Target, urease subunit gamma from the Terrabacteria group: MQLTQREQEKLLIFVAAELARKRQQRGLKLNYPEAMAILTAEIMEAARDGRSVAEIMTFGTTILRREDVMDGIAEMITDVQVEATFPDGTKLVTLHDPIQE

Starting binder, a nanobody (VHH): EVQLVESGGRLVRTGGSLRLSCAASGFTISNALVGWFRQAPGKEREVVAAILGEDEEIWHADSVKGRFTISRDNAKNTVYLQMNSLKPEDTAVYYCAALQFDSASGKLYLYWGQGTQVTVSS

Predicted starting complex, target first:
Amino acid sequence: MQLTQREQEKLLIFVAAELARKRQQRGLKLNYPEAMAILTAEIMEAARDGRSVAEIMTFGTTILRREDVMDGIAEMITDVQVEATFPDGTKLVTLHDPIQE
Amino acid sequence: EVQLVESGGRLVRTGGSLRLSCAASGFTISNALVGWFRQAPGKEREVVAAILGEDEEIWHADSVKGRFTISRDNAKNTVYLQMNSLKPEDTAVYYCAALQFDSASGKLYLYWGQGTQVTVSS
């Protein structure tokens, strides 16, 4: 059985997010790909849980704080764009400046 | 052009060892998540090991922990999977995959290799 490209992306993103969370658990600040992995994974899971795009855009600003990431990372992450699967179809979710603190 | 090229898959006996290589071109492997996946006949593709970022955060699936080791050589832009104590259950096509986040666009890019066959005989 072969996974679709989207299913393959989800597997990699999930692993990346798990690695980034392990870094957080060690008390280390996240770099750019680590922060992006967590943000992307949380959006994808919220979409599968059936939360609306509007709810996810609000939730997305609560996932990471400035203190969770290395200096400069919050300013580097201006947009996060995820094509996410909802129960009723695929929709684009865009978070703007998700690391607010 | 981004490419991932796996090599090293072959037939080995139970208890044997094998090292797989994934050579990358068109991007810098230290800035990406690189993972090894495998797909056995009749089963879903599963991730077995991954290495992320400049700090080389490493993950191994429980089924291979202690037996497989992922590593990276930044000078050769190559990721390795050292497989020891191989079992018939490890028989699969092994794929290298890379996930790169483009900081300028915020877009995610996913690349796959073509796969390399590993067969572990009794």

The site is mostly helical. Target Leu11, Leu12, Ile13, Val15, Ala16 and Leu19 form a hydrophobic strip, covered by the nanobody's framework and its three binding loops, CDR1, CDR2 and CDR3. At one end lie target Gln8 and Glu9; at the other, target Arg23 and Arg26 pair with acidic CDR2 residues. CDR3 also reaches target Tyr32, Pro33 and Met36.

All structures and outcomes here are computed, and none rests on a binding measurement. Numbering is sequential along each chain and follows no antibody scheme. Every mutation is in the binder, and each variant is built from and compared with the incumbent, the best design so far.

## Variant 1

What does Glu54→Leu in CDR2 do?

Prediction: Affinity is expected to stay about the same, so the starting design remains the incumbent. Glutamate and leucine both only graze target Asn31. With so little contact, the position probably has little to gain or lose from shedding its charge.

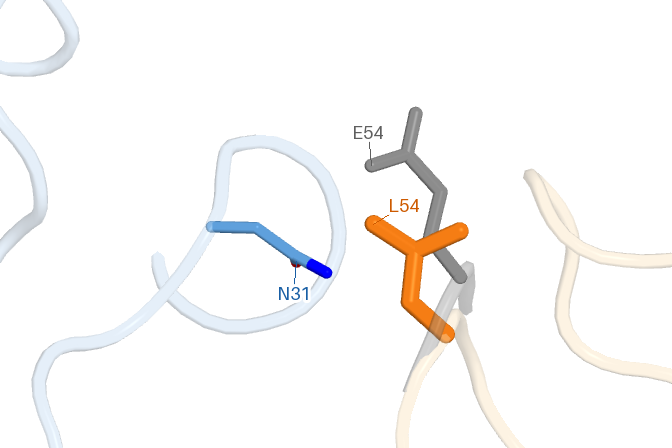
Glu54→Leu beside target Asn31, with the old side chain gray, the new one orange and the target residue blue. These views use one predicted model apiece and draw its polar contacts as dashes; the description keeps to bonds found in a majority of the models.

## Variant 2

How does Leu33→Phe + Leu110→Phe, in CDR1 and CDR3, fare?

Prediction: The pair is expected to enhance affinity and becomes the incumbent. Binder Phe33 keeps leucine's contact with target Ala16 and extends to Pro33 and Ala37. Binder position 110 stays against target Glu9 while trading Gln8 and Leu12 for Ile13. Hydrogen bonds also appear elsewhere, to target Gln8 and Gln81. The larger rings may fill the hydrophobic surface better, though neither can be credited alone.

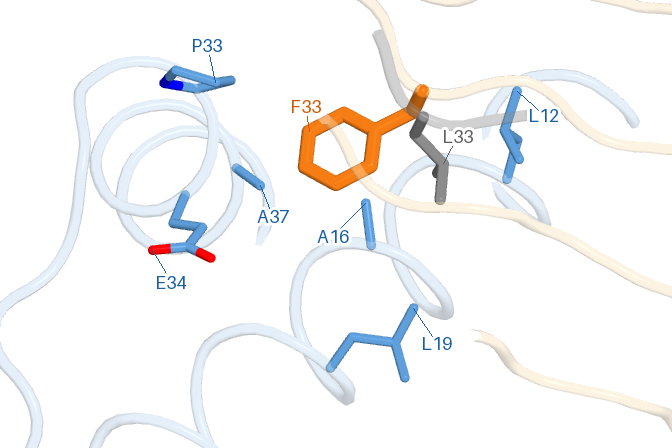
Leu33→Phe among target Leu12, Ala16, Leu19, Pro33 and Ala37.

## Variant 3

What follows from Asp55→Asn in CDR2?

Prediction: Little change in affinity is expected, and the incumbent stays. Aspartate forms a salt bridge with target Arg23 but sits near the like charge of target Glu34. Asparagine rests against the arginine and hydrogen-bonds to the glutamate, so lost attraction and relieved repulsion may roughly cancel.

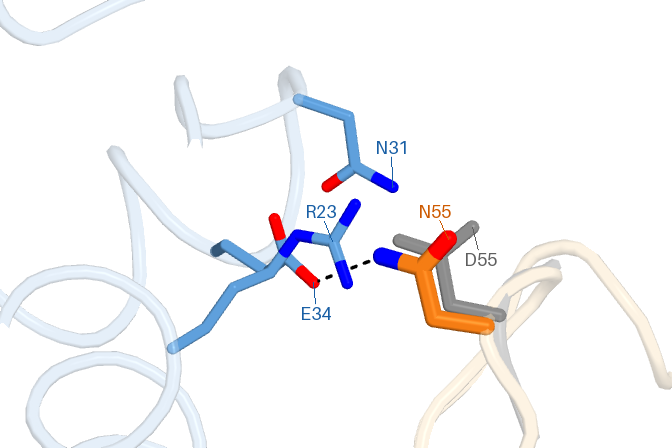
Asp55→Asn with target Arg23, Asn31 and Glu34.

## Variant 4

What is the effect of Leu108→Thr + Phe110→Met in CDR3?

Prediction: Modelled affinity holds about level, and the pair is not kept. Threonine only skims target Ile13 and Thr40, which leucine covers. Methionine retains target Glu9 and exchanges Ile13 for Leu12. A new backbone hydrogen bond from binder Ser103 to target Tyr32 may help offset the looser fit.

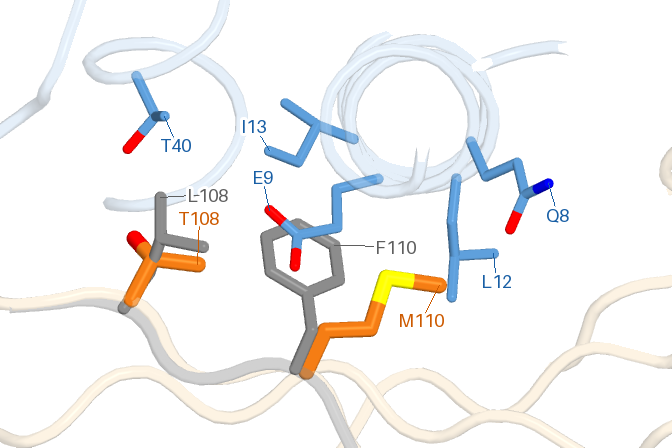
Leu108→Thr + Phe110→Met near target Glu9, Leu12, Ile13 and Thr40.

## Variant 5

Where does Trp59→Tyr + Leu99→Ile, in CDR2 and CDR3, lead?

Prediction: This variant is expected to enhance affinity greatly and takes over as incumbent. Tyrosine keeps tryptophan's contact with target Leu19 but gives up Val15, while isoleucine meets target Leu12 and Ile13 just as leucine does.

Those local contacts do not explain so large a gain. Elsewhere, binder Gln39 gains a hydrogen bond to the backbone of target Met1, binder Ala97 meets target Leu12, and binder Arg45 moves from target Gln8 to Leu3. The nanobody may be settling differently on the helix, through either mutation or both.

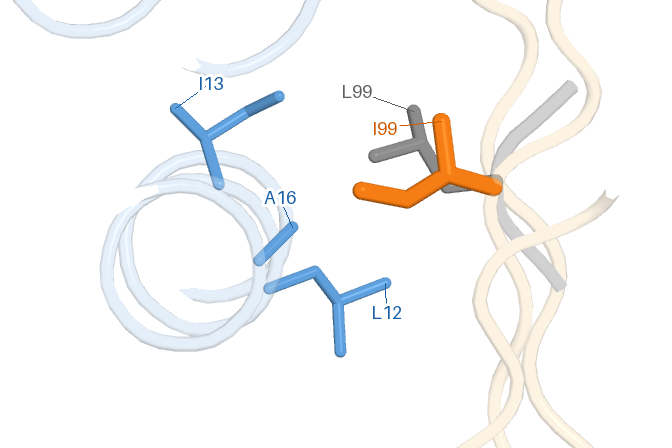
Leu99→Ile with target Leu12, Ile13 and Ala16.

## Variant 6

How does the design respond to Phe101→Ile + Asp102→Leu in CDR3?

Prediction: The pair is expected to reduce affinity sharply and is dropped. Isoleucine touches target Tyr32, Pro33 and Met36, as phenylalanine does, and binder position 102 remains at the fringe of target Tyr32. The contacts leave the loss unexplained; the flat ring may fit more closely, or aspartate may support the loop's shape.

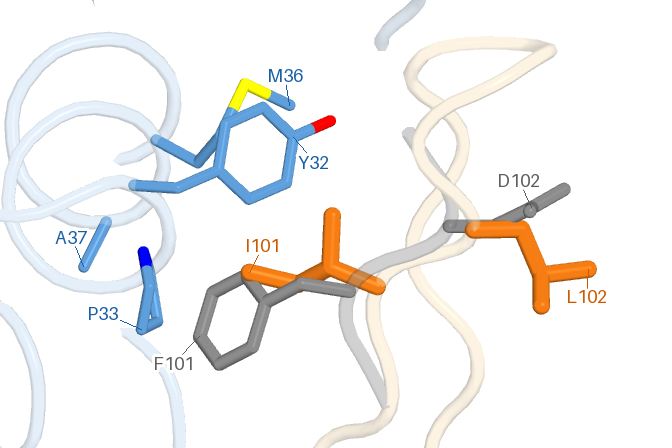
Phe101→Ile + Asp102→Leu facing target Tyr32, Pro33, Met36 and Ala37.

## Variant 7

What comes of Phe33→Asn + Glu54→Asp, in CDR1 and CDR2?

Prediction: A large reduction in affinity is expected, so the incumbent stands. Its Phe33 now lies across target Leu12, Val15, Ala16 and Leu19, of which the small, polar asparagine reaches only Ala16. Binder Asp54 forms a salt bridge with target Arg23, but approaches target Glu34, and binder Asp55 loses its own bridge. Both the uncovered strip and the rearranged charges could contribute.

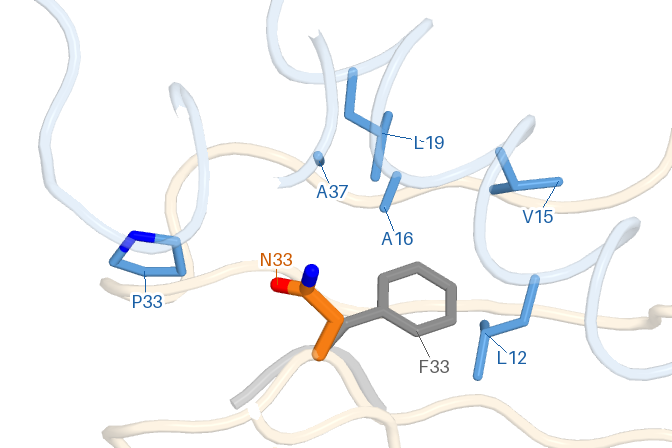
Phe33→Asn beside target Leu12, Val15, Ala16 and Leu19.

## Variant 8

What does Ser103→Thr in CDR3 bring?

Prediction: Affinity is expected to be essentially unchanged, and serine stays. Either side chain leans on target Tyr32, and threonine's extra methyl group finds no new partner.

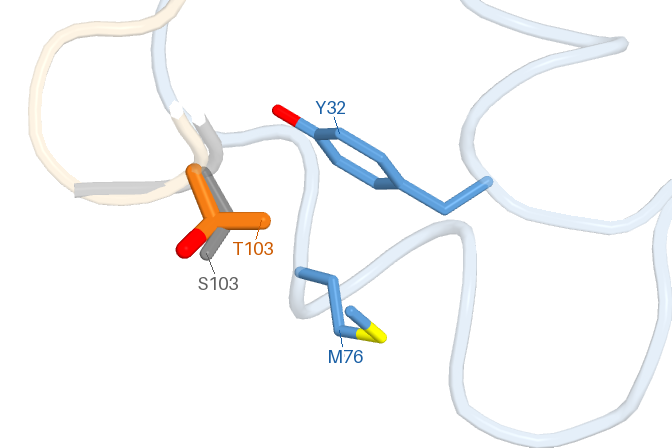
Ser103→Thr near target Tyr32 and Met76.

## Variant 9

How does Gly106→Asn in CDR3 turn out?

Prediction: The mutation is expected to enhance affinity and is carried forward. Glycine makes a backbone-to-backbone hydrogen bond with target Gln81. Asparagine instead hydrogen-bonds to target Tyr32, Thr78 and the backbone of Met76, while binder Asp102 gains a backbone bond to target Tyr32. An amide can both donate and accept hydrogen bonds, which probably suits this polar rim enough to outweigh the loop's lost contacts with target Gln81.

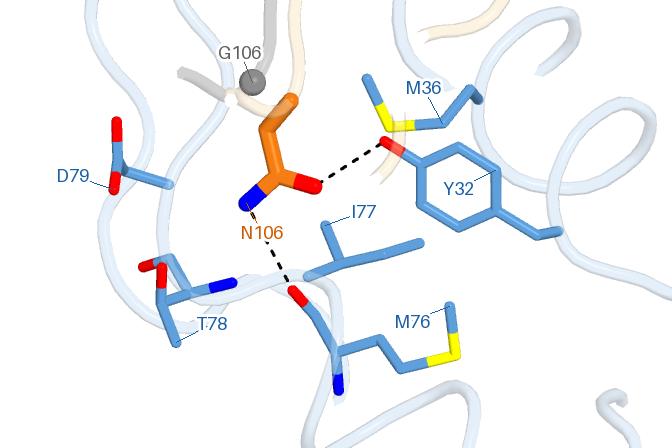
Gly106→Asn among target Tyr32, Met76, Thr78 and Asp79.

## Variant 10

What happens with Phe110→Glu in CDR3?

Prediction: It is expected to reduce affinity greatly, so phenylalanine stays. The incumbent's ring spans target Glu9, Leu12 and Ile13, whereas glutamate retains only Leu12. Hydrogen bonds to target Asn31 and Thr78 also disappear. A carboxylate is probably a poor match for a hydrophobic patch bordered by another acid.

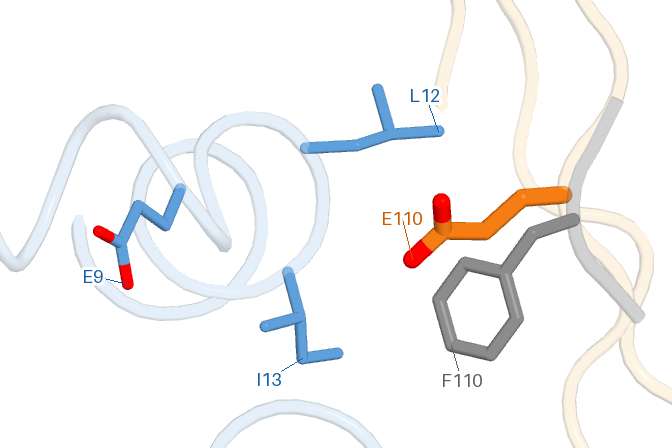
Phe110→Glu with target Glu9, Leu12 and Ile13.

## Variant 11

How does Leu52→Phe + Tyr59→Trp in CDR2 compare?

Prediction: Together they are expected to reduce affinity, and neither is kept. Binder position 52 keeps target Glu34 but leaves Leu19 and Ala20 for Ala16, Pro33 and Ala37. Tryptophan adds target Lys22 to its contact with Leu19, while binder Phe33 loses target Leu12. The added bulk may disturb the existing fit even as it finds new partners.

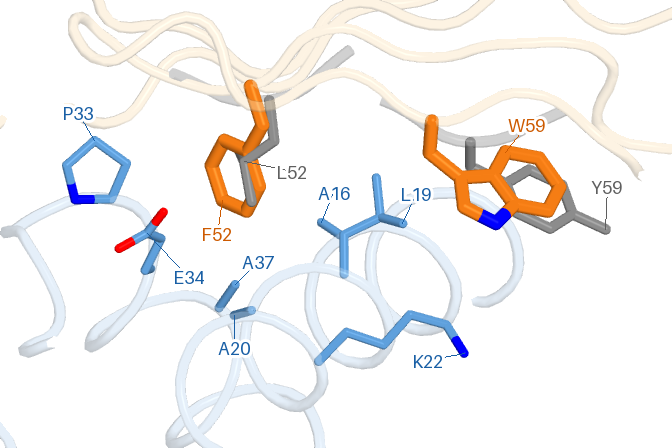
Leu52→Phe + Tyr59→Trp near target Ala16, Leu19, Lys22, Pro33 and Glu34.

## Variant 12

What results from Ala50→Phe + Tyr59→Met in CDR2?

Prediction: Computed affinity falls steeply, and the incumbent holds. Alanine lies at the edge of target Val15 and Leu19, whereas phenylalanine presses against Val15 and Ala16. Methionine keeps tyrosine's contact with target Leu19. Binder Phe33 shifts from target Leu12 and Val15 toward Pro33 and Glu34, suggesting that the new ring displaces it, though methionine may share the blame.

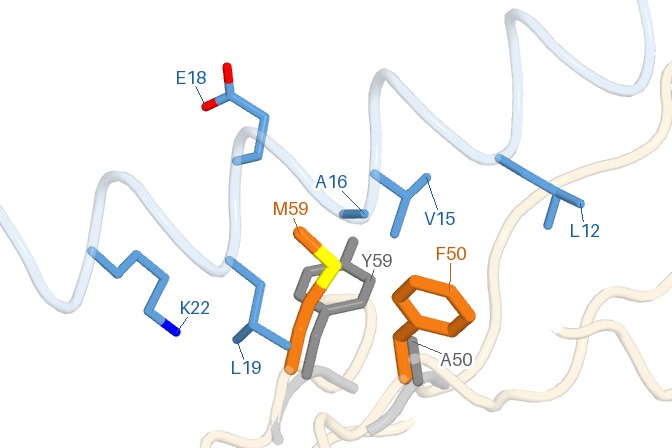
Ala50→Phe + Tyr59→Met along target Val15, Ala16, Leu19 and Lys22.

## Variant 13

What does Leu52→Trp in CDR2 do?

Prediction: Tryptophan is expected to reduce affinity, so leucine remains. Like phenylalanine here, it abandons target Leu19 and Ala20 for Ala16, Pro33 and Ala37, and binder Asp55 loses its hydrogen bond to target Asn31. Because this mutation comes alone, it strengthens the inference that the position suits a compact aliphatic side chain better than a ring.

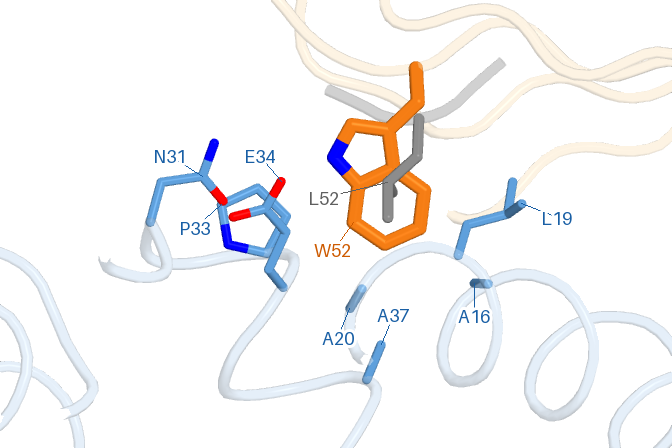
Leu52→Trp among target Ala16, Leu19, Ala20, Pro33 and Ala37.

## Variant 14

How does Phe110→Tyr in CDR3 fare?

Prediction: No appreciable shift in affinity is expected, and the incumbent is retained. Tyrosine stays against target Glu9 and Leu12 but loses Ile13, and binder Asn106 loses its bond to target Thr78. Keeping the aromatic ring apparently makes these changes tolerable.

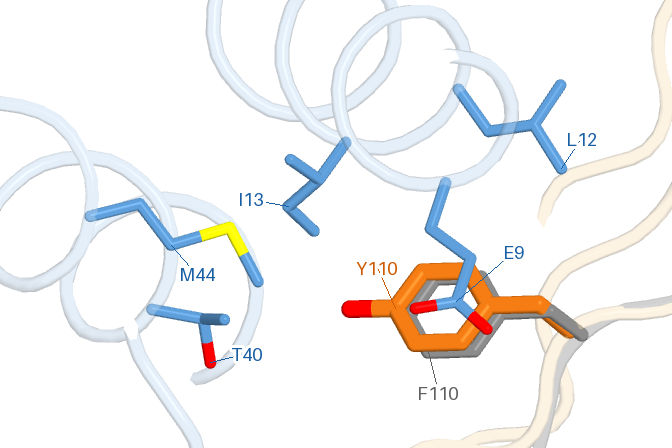
Phe110→Tyr near target Glu9, Leu12, Ile13, Thr40 and Met44.

## Variant 15

What is the effect of Glu57→Gln + Phe110→Lys, in CDR2 and CDR3?

Prediction: This combination is expected to reduce affinity markedly and is set aside. Glutamine still touches target Arg23 but cannot keep glutamate's salt bridges to Arg23 and Arg26. Lysine gains a salt bridge to target Glu9 and loses Ile13. The new charge pair seems insufficient to replace what is lost, though the two mutations' costs cannot be separated.

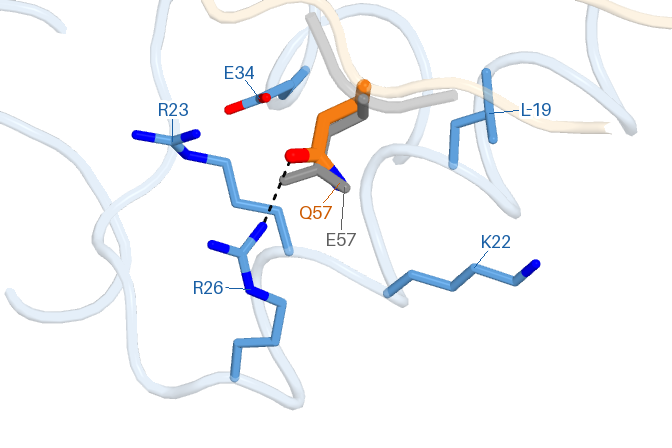
Glu57→Gln with target Leu19, Lys22, Arg23 and Arg26.

## Variant 16

Where does Phe33→Val + Glu57→Tyr, in CDR1 and CDR2, lead?

Prediction: Much weaker binding is expected, leaving the incumbent in place. Valine reaches target Leu12 and Ala16 but misses Val15 and Leu19. Tyrosine lies along target Leu19, Lys22 and Arg23 and hydrogen-bonds to Arg26, without glutamate's salt bridges. Reduced hydrophobic cover and lost charge pairing are both plausible causes.

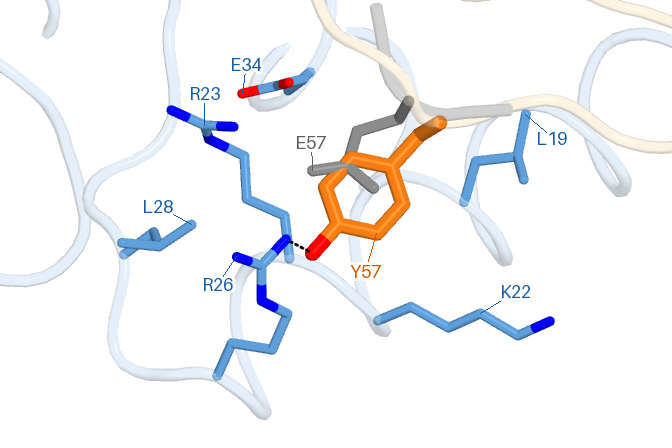
Glu57→Tyr beside target Leu19, Lys22, Arg23 and Arg26.

## Variant 17

What follows from Glu57→Asp + Phe110→Gly, in CDR2 and CDR3?

Prediction: The pair is expected to reduce affinity and is not adopted. The shorter aspartate keeps a salt bridge to target Arg23, misses Arg26 and sits near the like charge of Glu34. Glycine only brushes target Leu12. Losing the whole ring might seem drastic, yet the decline is milder than for Phe110→Glu, so size at binder position 110 is unlikely to be the whole story.

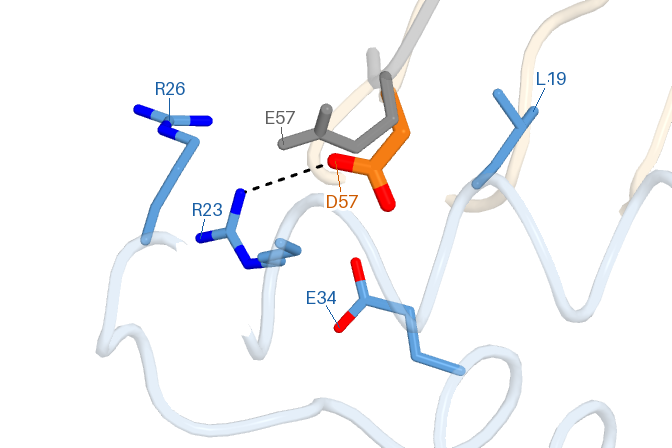
Glu57→Asp near target Arg23, Arg26 and Glu34.

## Variant 18

How does Ser103→Gly + Phe110→Leu in CDR3 turn out?

Prediction: These mutations are expected to reduce affinity substantially, and both are discarded. Glycine nearly loses serine's contact with target Tyr32, while leucine still meets target Glu9, Leu12 and Ile13. Binder Asn106 trades its bond to target Thr78 for the backbone of Asp79. These modest changes do not readily explain the size of the loss; a more flexible loop or a looser fit may contribute.

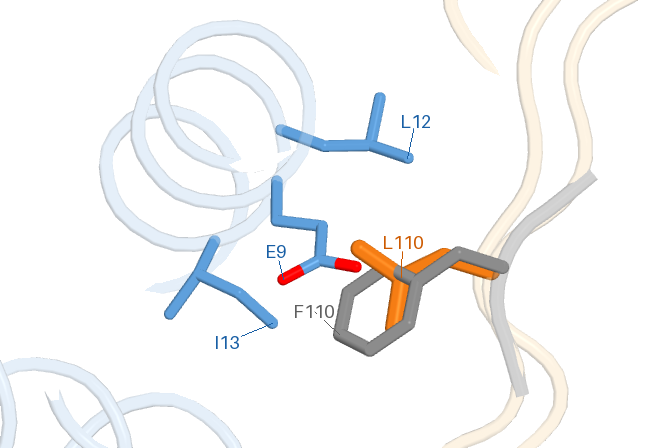
Phe110→Leu with target Glu9, Leu12 and Ile13.

## Variant 19

What comes of Phe33→Tyr + Asp55→Asn, in CDR1 and CDR2?

Prediction: Affinity is expected to drop sharply, and the incumbent stays. Tyrosine keeps target Ala16 and gains Pro33 but leaves Leu12, Val15 and Leu19. Asparagine hydrogen-bonds to target Glu34 in place of aspartate's links to Arg23 and Asn31. Since Asp55→Asn alone is about neutral in an earlier incumbent, suspicion falls on tyrosine's hydroxyl near the hydrophobic strip, although this variant does not isolate it.

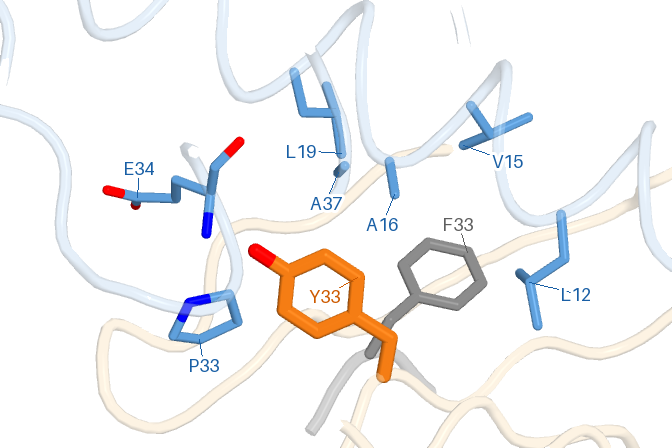
Phe33→Tyr among target Leu12, Val15, Ala16, Leu19 and Pro33.

## The resulting design

The best design overall is variant 9, which carries Leu33→Phe + Trp59→Tyr + Leu99→Ile + Gly106→Asn + Leu110→Phe. It is predicted to bind far better than the start, and its interface is modelled with confidence.

Final sequence: EVQLVESGGRLVRTGGSLRLSCAASGFTISNAFVGWFRQAPGKEREVVAAILGEDEEIYHADSVKGRFTISRDNAKNTVYLQMNSLKPEDTAVYYCAAIQFDSASNKLYFYWGQGTQVTVSS

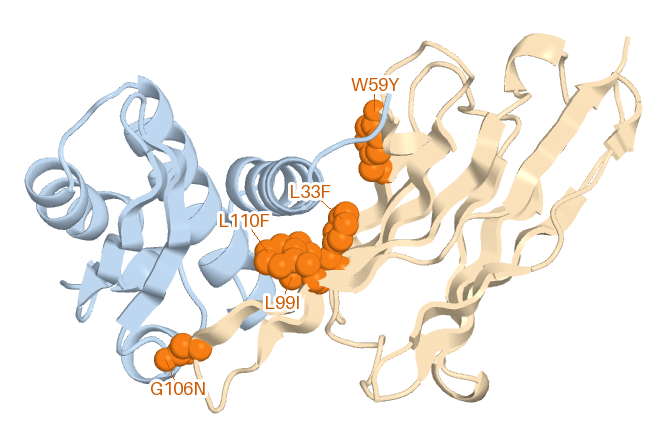
The final complex, with the target pale blue, the binder pale orange and side chains that differ from the start as orange spheres.

## What this target wants

The predictions favor closely fitted hydrophobic cover over the target strip from Leu11 to Leu19. Binder Phe33 is central, supported by Phe37, Val47, Leu52, Tyr59, Ile99 and Trp112; the largest gain comes with Tyr59 and Ile99 together. At binder position 110, phenylalanine and tyrosine perform alike, and methionine is tolerated in an earlier pairing.

Around the strip, they favor matched polar groups: binder Glu57 reaching target Arg23 and Arg26, and binder Asn106 hydrogen-bonding to target Tyr32, Thr78 and the Met76 backbone. Binder Phe101 covers the target patch around Pro33 and Met36, with serine or threonine at binder position 103 beside target Tyr32.

Single mutations argue against glutamate at binder position 110 and tryptophan at 52. Paired mutations, with less certain blame, argue against replacing binder Phe33, Glu57 or Phe101, or placing a ring at 50 or glycine at 103. Extra bulk or a new salt bridge is not favored when it comes at the expense of the existing fit.